# Editing a nanobody against a bacterial toxin

The starting design is a 116-residue nanobody, modelled against the toxin component of a bacterial toxin-antitoxin system.

Target sequence: MKYVDWDETKNKLLKRDRDVCFEDVMIAIDEGGALDLIPHPNQKKYPQQQIIVVNINGYAYLVPFVENNEAMFFKTIIPSRKATKKYLIQKS

Starting design: QLQLVESGGGLVQAGGSMRLSCAASGSIDGYLFGWHRQAPGKQRELVAAIGNALPKYDDSVKGRFTISRDNTKNTVYLQMNSLKVEDTAVYYCARFNLYTAEPDYWGQGTQVTVSS

Predicted structure:
């Protein structure tokens, strides 16, 4: 069992400001919308963070997180035009 | 330093119920807490967790155990129903570090013994 959690204050801001939330990420992963798993490009500032690339309703989002054996914490949800082009438009 | 103190364990017959409490010396709001157990000769295992998302349970306890919390009392609870001999273990409360996703504070544990 691995528990997935997040900061609920951040989640509310994401809902208000970006019309996405961490529950949407969970649903998307459950439905096979995980597109890629990559290390965080800035390991100096965000050591041991990884990024899951997720398809939510036809658009790609970057979801930084930290993880160990028992828990995973989502940090934020970043819409990405670059990832959308790479993973969703260029598929064939 | 955060302190976690478990209580409520003891001896109970199979089919019975028991409620464990984990009292924290500081605020529990916004943190992920887990109830872990360690049976003799076994590794410690996470059986229930509560944080900002919906509570989650190990398959072996799903439908029988309920984790809850009271932020005003800084206490996390584990309600255990339909207890089985296999539930016999020392039960530990733990708080997860939000930056590493590892437990960083543990209680001393409370023994739960289920007799047939």
């Amino acid at each position: 069992m691995k528990y997935v959690d997040w900061d609920e204050t951040k989640n509310k801001l994401l809902k208000r400001d970006r019309d996405v939330c961490f529950e949407d990420v969970m649903i998307a992963i459950d439905e096979g919308g995980a597109l890629d798993l990559i290390p965080h490009p800035n390991q100096k500032k965000y050591p041991q963070q990884q990024i899951i690339v997720v398809n939510i309703n036809g658009y790609a989002y970057l979801v930084p997180f930290v993880e160990n054996n028992e828990a995973m914490f989502f940090k934020t949800i970043i819409p990405s035009r670059k990832a959308t082009k790479k993973y969703l438009i260029q598929k064939s | 330093q955060l302190q976690l103190v478990e209580s409520g364990g003891g001896l109970v017959q199979a089919g019975g119920s028991m409620r464990l409490s984990c009292a924290a010396s500081g605020s529990i709001d916004g943190y992920l807490f887990g109830w872990h157990r360690q049976a003799p000769g076994k590794q410690r295992e996470l059986v229930a967790a509560i944080g900002n998302a919906l509570p989650k349970y190990d398959d072996s306890v799903k439908g029988r155990f309920t984790i809850s919390r009271d932020n005003t009392k800084n206490t996390v609870y584990l309600q255990m129903n339909s207890l089985k001999v296999e539930d016999t273990a020392v039960y530990y409360c733990a708080r997860f570090n939000l930056y590493t996703a590892e437990p960083d504070y543990w209680g001393q544990g409370t023994q739960v013994t289920v007799s047939s």

Residues are numbered sequentially along each chain, not by an antibody scheme. The binder's CDR2 loop lies along the target's N-terminal stretch, making backbone hydrogen bonds to Tyr3 and Asp5. Its CDR3 loop covers a second stretch, from target Val66 to Lys75. Binder Leu32, in CDR1, touches both stretches at Tyr3 and Phe73, while framework residues His36 and Leu46 meet target Glu70. All structures and binding outcomes here are computed, and none has been tested by experiment.

Variant 1. Problem: Does binding rise after Pro103→Ala in CDR3? Solution: Yes, predicted binding rises, and the edit is kept. Proline grazes target Asn68 and Glu70, and alanine grazes only Glu70. Nearby, binder Glu102 gains a hydrogen bond to target Asn68, while binder Ala101 loses its backbone bond to that residue. Removing proline's rigid ring may let the loop settle more comfortably.

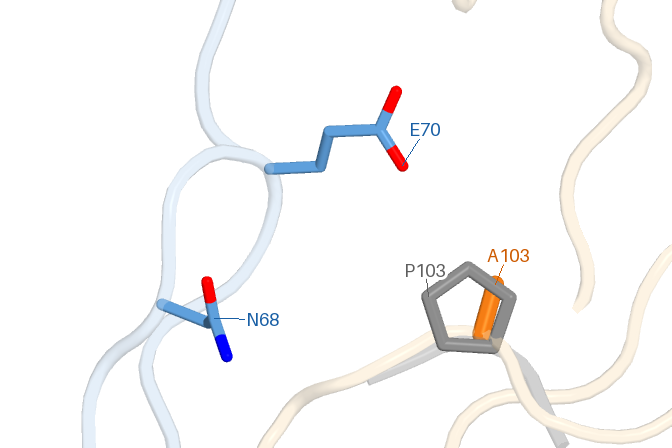
Pro103→Ala beside target Asn68 and Glu70, with the old side chain in gray, the new one in orange and target residues in blue. Here and below, any dashes link polar atoms that lie close in one sampled model; only those that persist from model to model count as bonds in the text.

Variant 2. Problem: How does Ala49→Val in CDR2 change affinity for the target? Solution: It is predicted to lower it sharply, so alanine stays. Alanine's methyl group rests against target Tyr3, but with valine the binder cannot be placed reliably. A branched side chain probably needs more room than there is beside this ring.

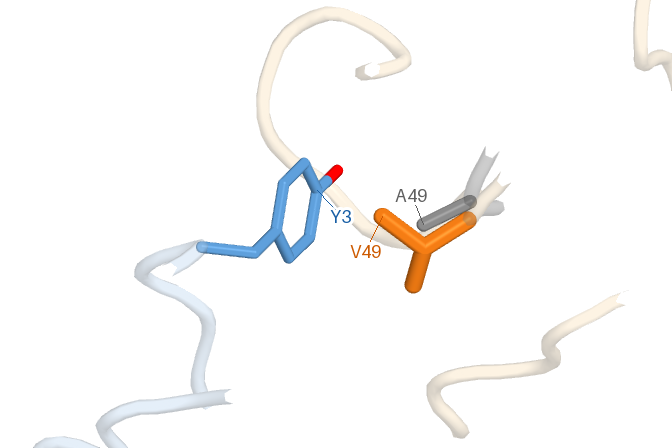
Ala49→Val beside target Tyr3.

Variant 3. Problem: Could Leu98→Gln in CDR3 give the binder a tighter hold? Solution: Yes, the modelled hold is tighter, and the edit joins the best design so far. Both residues lie against target Phe73 and make a backbone hydrogen bond to Lys75, so the contacts do not explain the gain. A polar amide may simply suit this spot better than leucine's greasy tip.

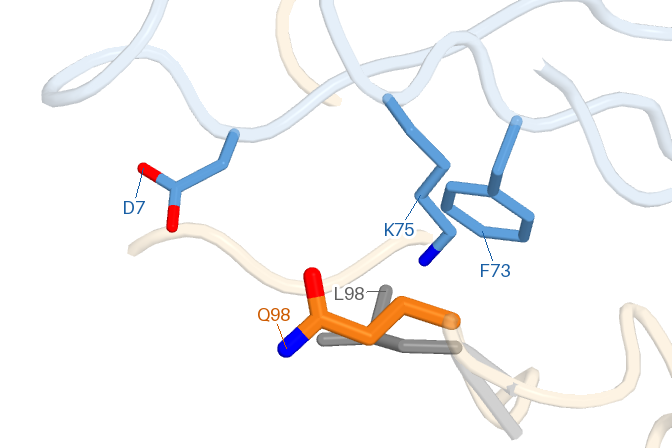
Leu98→Gln with target Asp7, Phe73 and Lys75.

Variant 4. Problem: What does Ala53→Ser in CDR2 do to recognition of the target? Solution: Predicted recognition looks essentially the same, and alanine stays. Serine keeps the backbone bond to target Tyr3 and the contact with Trp6. It trades alanine's packing against Tyr3 for hydrogen bonds to that residue and the Val4 backbone. These may only repay the cost of taking a hydroxyl out of water.

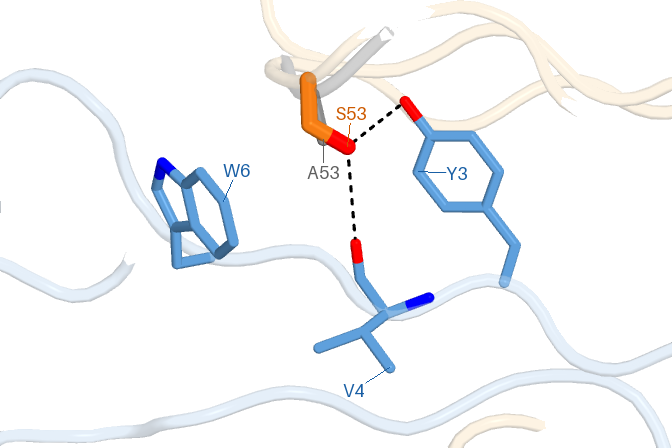
Ala53→Ser with target Tyr3, Val4 and Trp6.

Variant 5. Problem: Does Lys56→Glu in CDR2 strengthen, weaken or preserve binding? Solution: It preserves it, by this computed estimate, and is not carried forward. Glutamate loses lysine's hydrogen bond to the backbone of target Lys2 but still leans on Met1 and Tyr3. That packing seems to matter more than the sign of the charge.

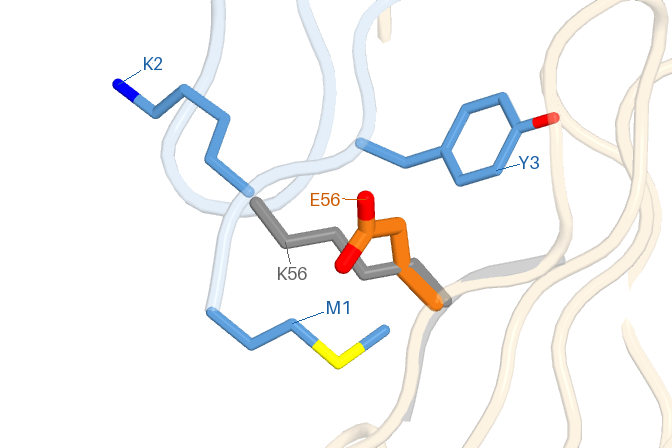
Lys56→Glu with target Met1, Lys2 and Tyr3.

Variant 6. Problem: Does binding rise after Pro55→Ala in CDR2? Solution: No, predicted binding falls steeply, and proline stays. Proline only brushes target Tyr3, yet without it no trustworthy arrangement of the complex emerges. Its value is probably indirect: the ring restricts the backbone and may hold neighbouring residues in position for their hydrogen bonds.

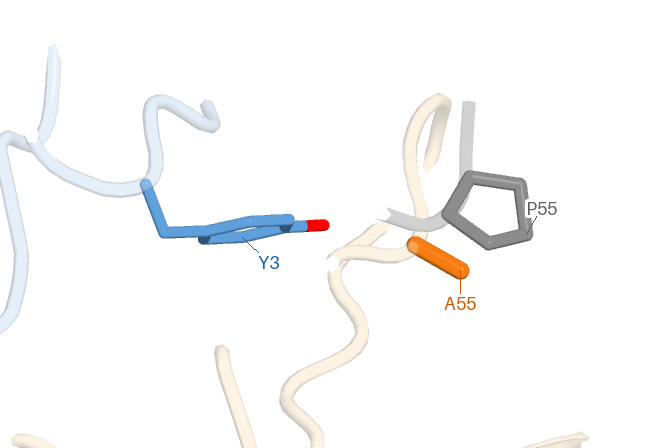
Pro55→Ala near target Tyr3.

Variant 7. Problem: How does Ala101→Gly in CDR3 change affinity? Solution: Expected affinity drops a long way, so the edit is set aside. Alanine nestles among target Val66, Glu67, Asn68, Ala71 and Phe73, whereas glycine makes only a backbone hydrogen bond to Asn68. Binder Glu102 gains packing against Asn68, which does not compensate. Losing the methyl group likely leaves a hollow unfilled and loosens the loop.

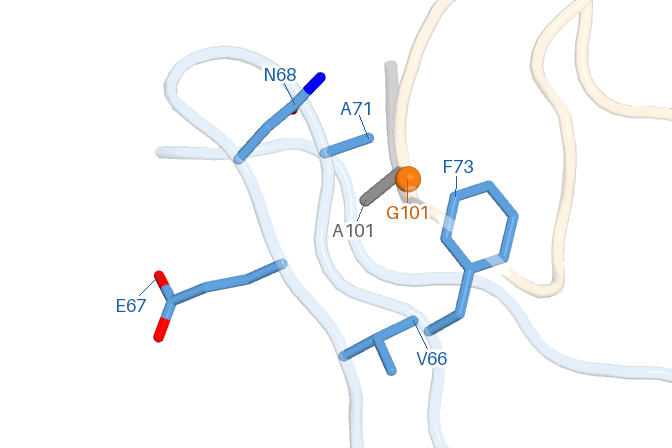
Ala101→Gly among target Val66, Glu67, Asn68, Ala71 and Phe73.

Variant 8. Problem: Could Tyr99→Trp in CDR3 tighten the hold on the target? Solution: No, the predicted hold stays similar, and tyrosine remains. Tyrosine skims target Val66 and Lys75, while tryptophan's larger ring settles against Lys75. Extra contact with a flexible lysine at the interface's margin may be worth little.

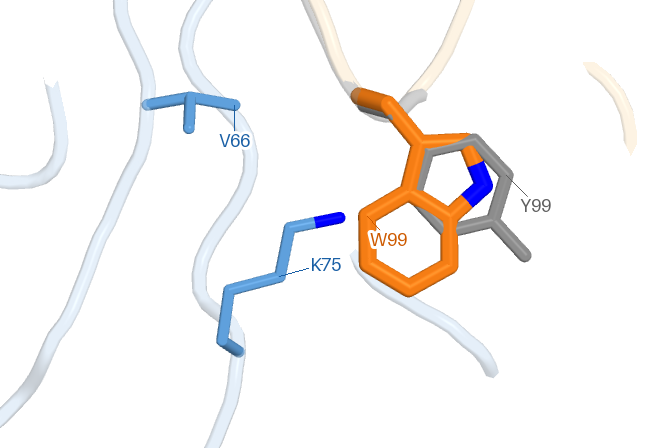
Tyr99→Trp with target Val66 and Lys75.

Variant 9. Problem: What effect does Leu54→Gly in CDR2 have on recognition? Solution: Modelled recognition improves, and the edit is carried forward. Leucine and glycine both meet target Tyr3 through a backbone hydrogen bond, so the contacts show no cause. Glycine can adopt backbone angles that are awkward for leucine, which might ease strain in the loop.

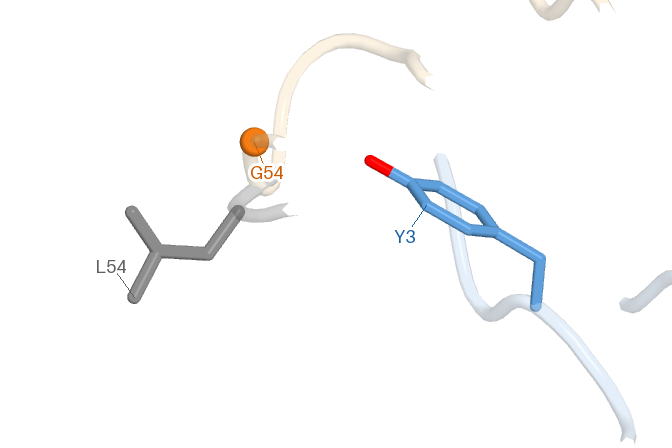
Leu54→Gly beside target Tyr3.

Variant 10. Problem: Is Ala101→Leu in CDR3 likely to strengthen, weaken or preserve binding? Solution: It weakens it greatly, by this prediction, and alanine is retained. Alanine fits against target Val66, Glu67, Asn68, Ala71 and Phe73, but leucine leaves the binder's placement uncertain. Taken with the glycine result, this suggests a hollow that has room for a methyl group and little more.

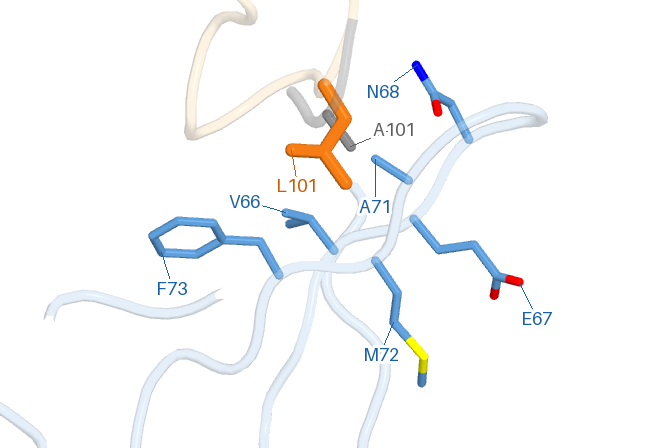
Ala101→Leu among target Val66, Glu67, Asn68, Ala71, Met72 and Phe73.

Variant 11. Problem: Does binding rise after Tyr57→Phe in CDR2? Solution: No, computed binding stays flat, and the best design so far is unchanged. Either ring makes only glancing contact with target Met1. The edit removes just a hydroxyl, which appears to contribute little to this interface.

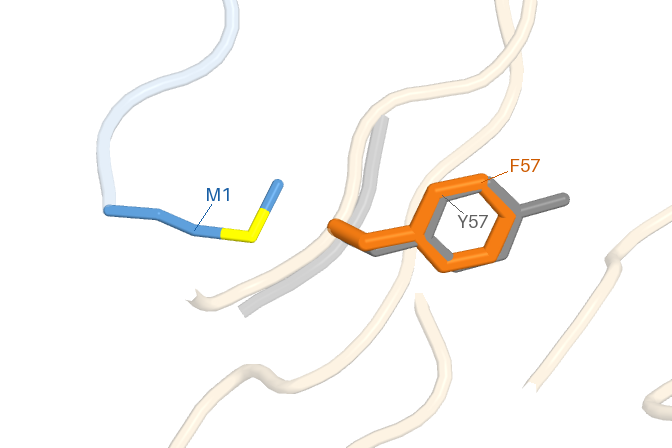
Tyr57→Phe near target Met1.

Variant 12. Problem: How does Asn52→Met in CDR2 change affinity? Solution: It is predicted to leave it about the same, so asparagine stays. Asparagine touches target Asp5 and Trp6, and its side chain hydrogen-bonds to Asp5 and the Trp6 backbone. Methionine gives up those side-chain bonds, keeps the backbone bond to Asp5 and lies along Asp5, Trp6 and Glu8. Binder Ala53 also loses its packing against target Tyr3. The flexible chain's wider reach may offset these losses.

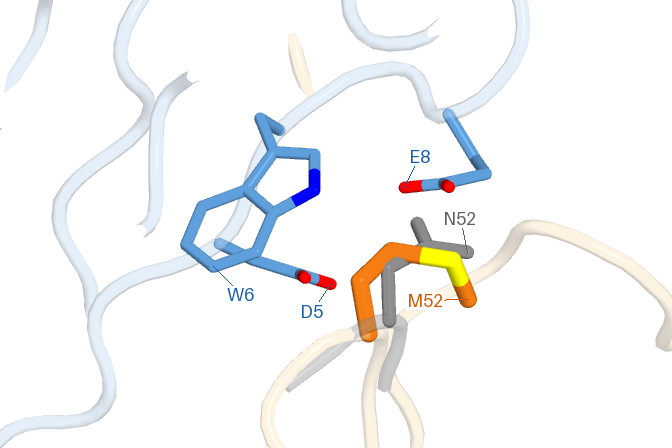
Asn52→Met with target Asp5, Trp6 and Glu8.

Variant 13. Problem: Could Gly51→Tyr in CDR2 give a tighter hold? Solution: No, the expected hold is far looser, and glycine stays. Glycine makes a backbone hydrogen bond to target Tyr3, while the tyrosine variant finds no convincing seat on the target. The chains probably approach too closely here to admit a ring, or the loop may need glycine's freedom to bend.

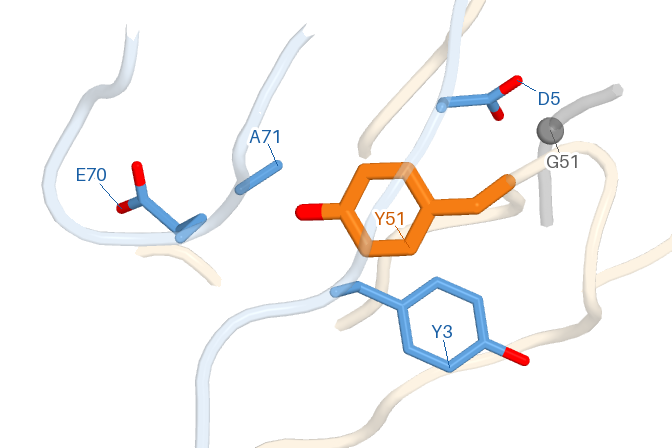
Gly51→Tyr with target Tyr3, Asp5, Glu70 and Ala71.

Variant 14. Problem: How does Thr100→Leu in CDR3 affect recognition of the target? Solution: Predicted recognition is much the same, and the edit is not kept. Threonine lightly touches target Val66 and Asn68, whereas leucine makes a backbone hydrogen bond to Asn68. Neither side chain is closely engaged, which may explain why a polar and a nonpolar residue serve about equally.

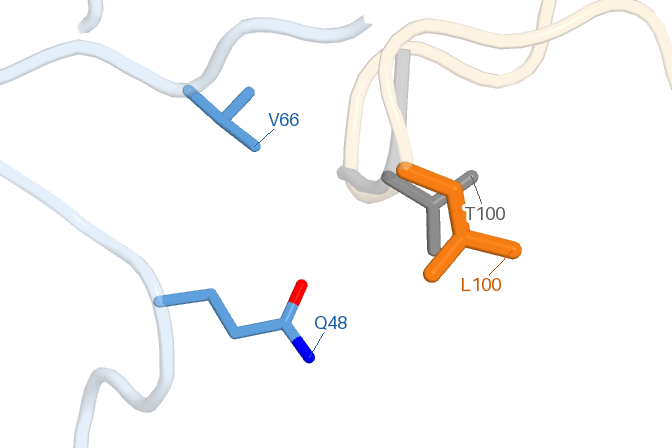
Thr100→Leu with target Gln48 and Val66.

Variant 15. Problem: Does Asn52→Tyr in CDR2 strengthen, weaken or preserve binding? Solution: It weakens it severely, by this computed estimate, so asparagine remains. Tyrosine keeps the backbone bond to target Asp5 and reaches Glu8, but loses asparagine's side-chain bonds and packing with Asp5 and Trp6. Binder Glu102 also loses its hydrogen bond to target Asn68. Unlike methionine, the stiff ring apparently cannot follow the surface of Asp5 and Trp6.

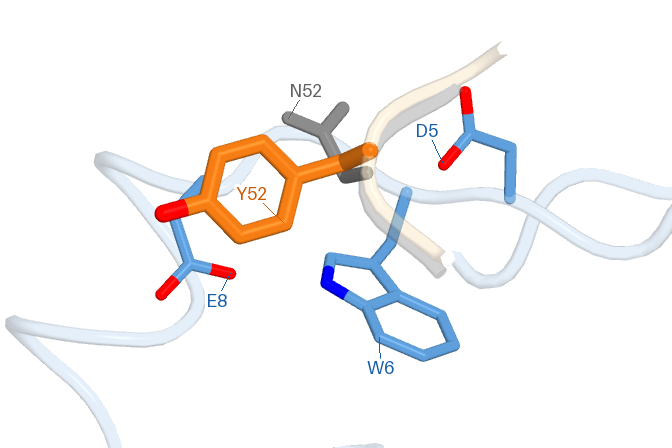
Asn52→Tyr with target Asp5, Trp6 and Glu8.

Variant 16. Problem: Does binding rise after Ala101→Tyr in CDR3? Solution: No, modelled binding falls sharply, and the edit is dropped. Alanine's snug fit between target Val66, Ala71, Phe73 and their neighbours gives way to a complex that cannot be predicted with confidence. As with leucine, crowding is the likely cause.

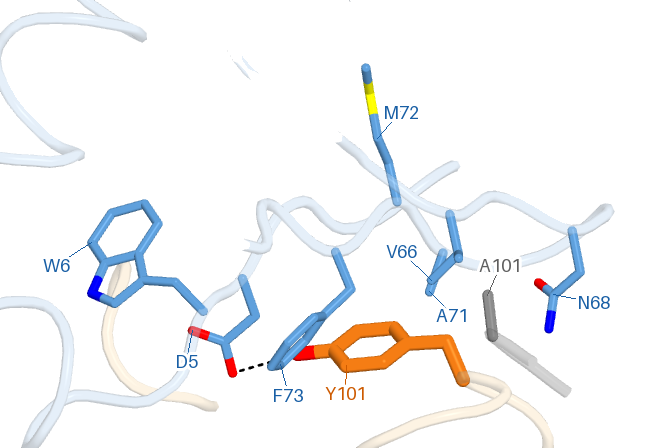
Ala101→Tyr with target Asp5, Trp6, Val66, Asn68, Ala71, Met72 and Phe73.

Variant 17. Problem: How does Ala53→Met in CDR2 change affinity? Solution: Predicted affinity hardly moves, and alanine stays. Both residues make a backbone bond to target Tyr3 and rest against Tyr3 and Trp6. Elsewhere, binder Ala101 swaps its packing against target Asn68 for a backbone hydrogen bond. Together with the serine result, this suggests that position 53 has spare room but little to gain from filling it.

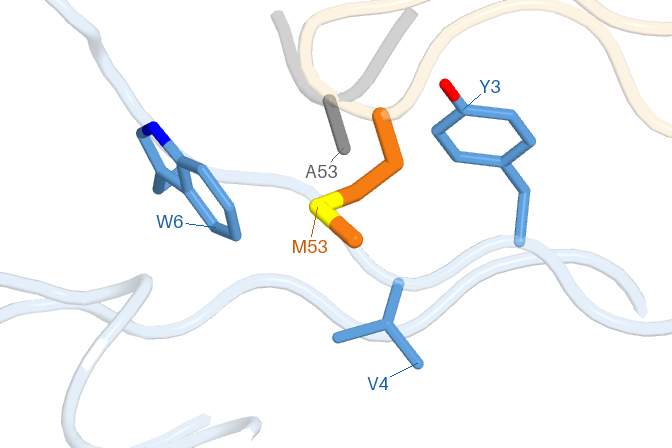
Ala53→Met with target Tyr3, Val4 and Trp6.

The best design overall is variant 9, which combines Pro103→Ala, Leu98→Gln and Leu54→Gly. It is predicted to bind far better than the starting design, and its interface is modelled with confidence.

Final design: QLQLVESGGGLVQAGGSMRLSCAASGSIDGYLFGWHRQAPGKQRELVAAIGNAGPKYDDSVKGRFTISRDNTKNTVYLQMNSLKVEDTAVYYCARFNQYTAEADYWGQGTQVTVSS

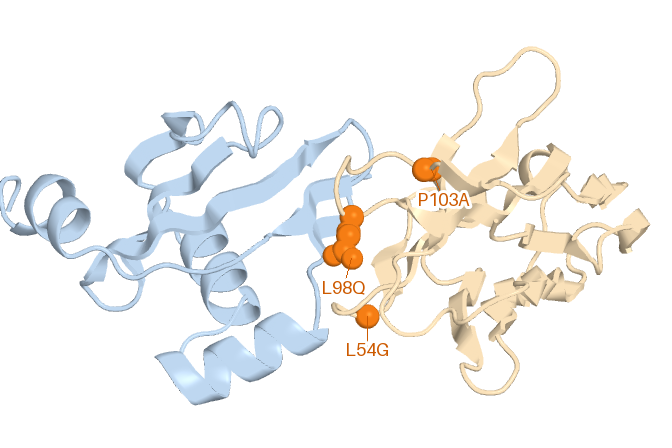
The whole final complex, with the target in pale blue, the binder in pale orange and the side chains that differ from the start as orange spheres.

Against this target, the predictions favor a binder that engages both the stretch around Tyr3 and the patch from Val66 to Phe73. On the first, binder positions 51 to 54 supply backbone hydrogen bonds, and loop shape seems central. The preferred residues are a small alanine at 49, glycine at 51 and 54, and proline at 55. Position 52 suits a side chain that can stay against target Asp5 and Trp6, as asparagine and methionine do.

On the second patch, the predictions favor alanine's methyl group at binder position 101, glutamine over leucine at 98, and alanine over proline at 103. Binder Leu32, Leu46 and Phe96 add packing, while His36 and Glu102 hydrogen-bond to target Glu70 and Asn68 respectively, though no variant tests their importance. Binder positions 53, 56, 57, 99 and 100 accept the replacements tried, without clear benefit. The changes to avoid are extra bulk at 49, 51 or 101, a tyrosine ring at 52, and the loss of either Pro55 or the methyl group of Ala101.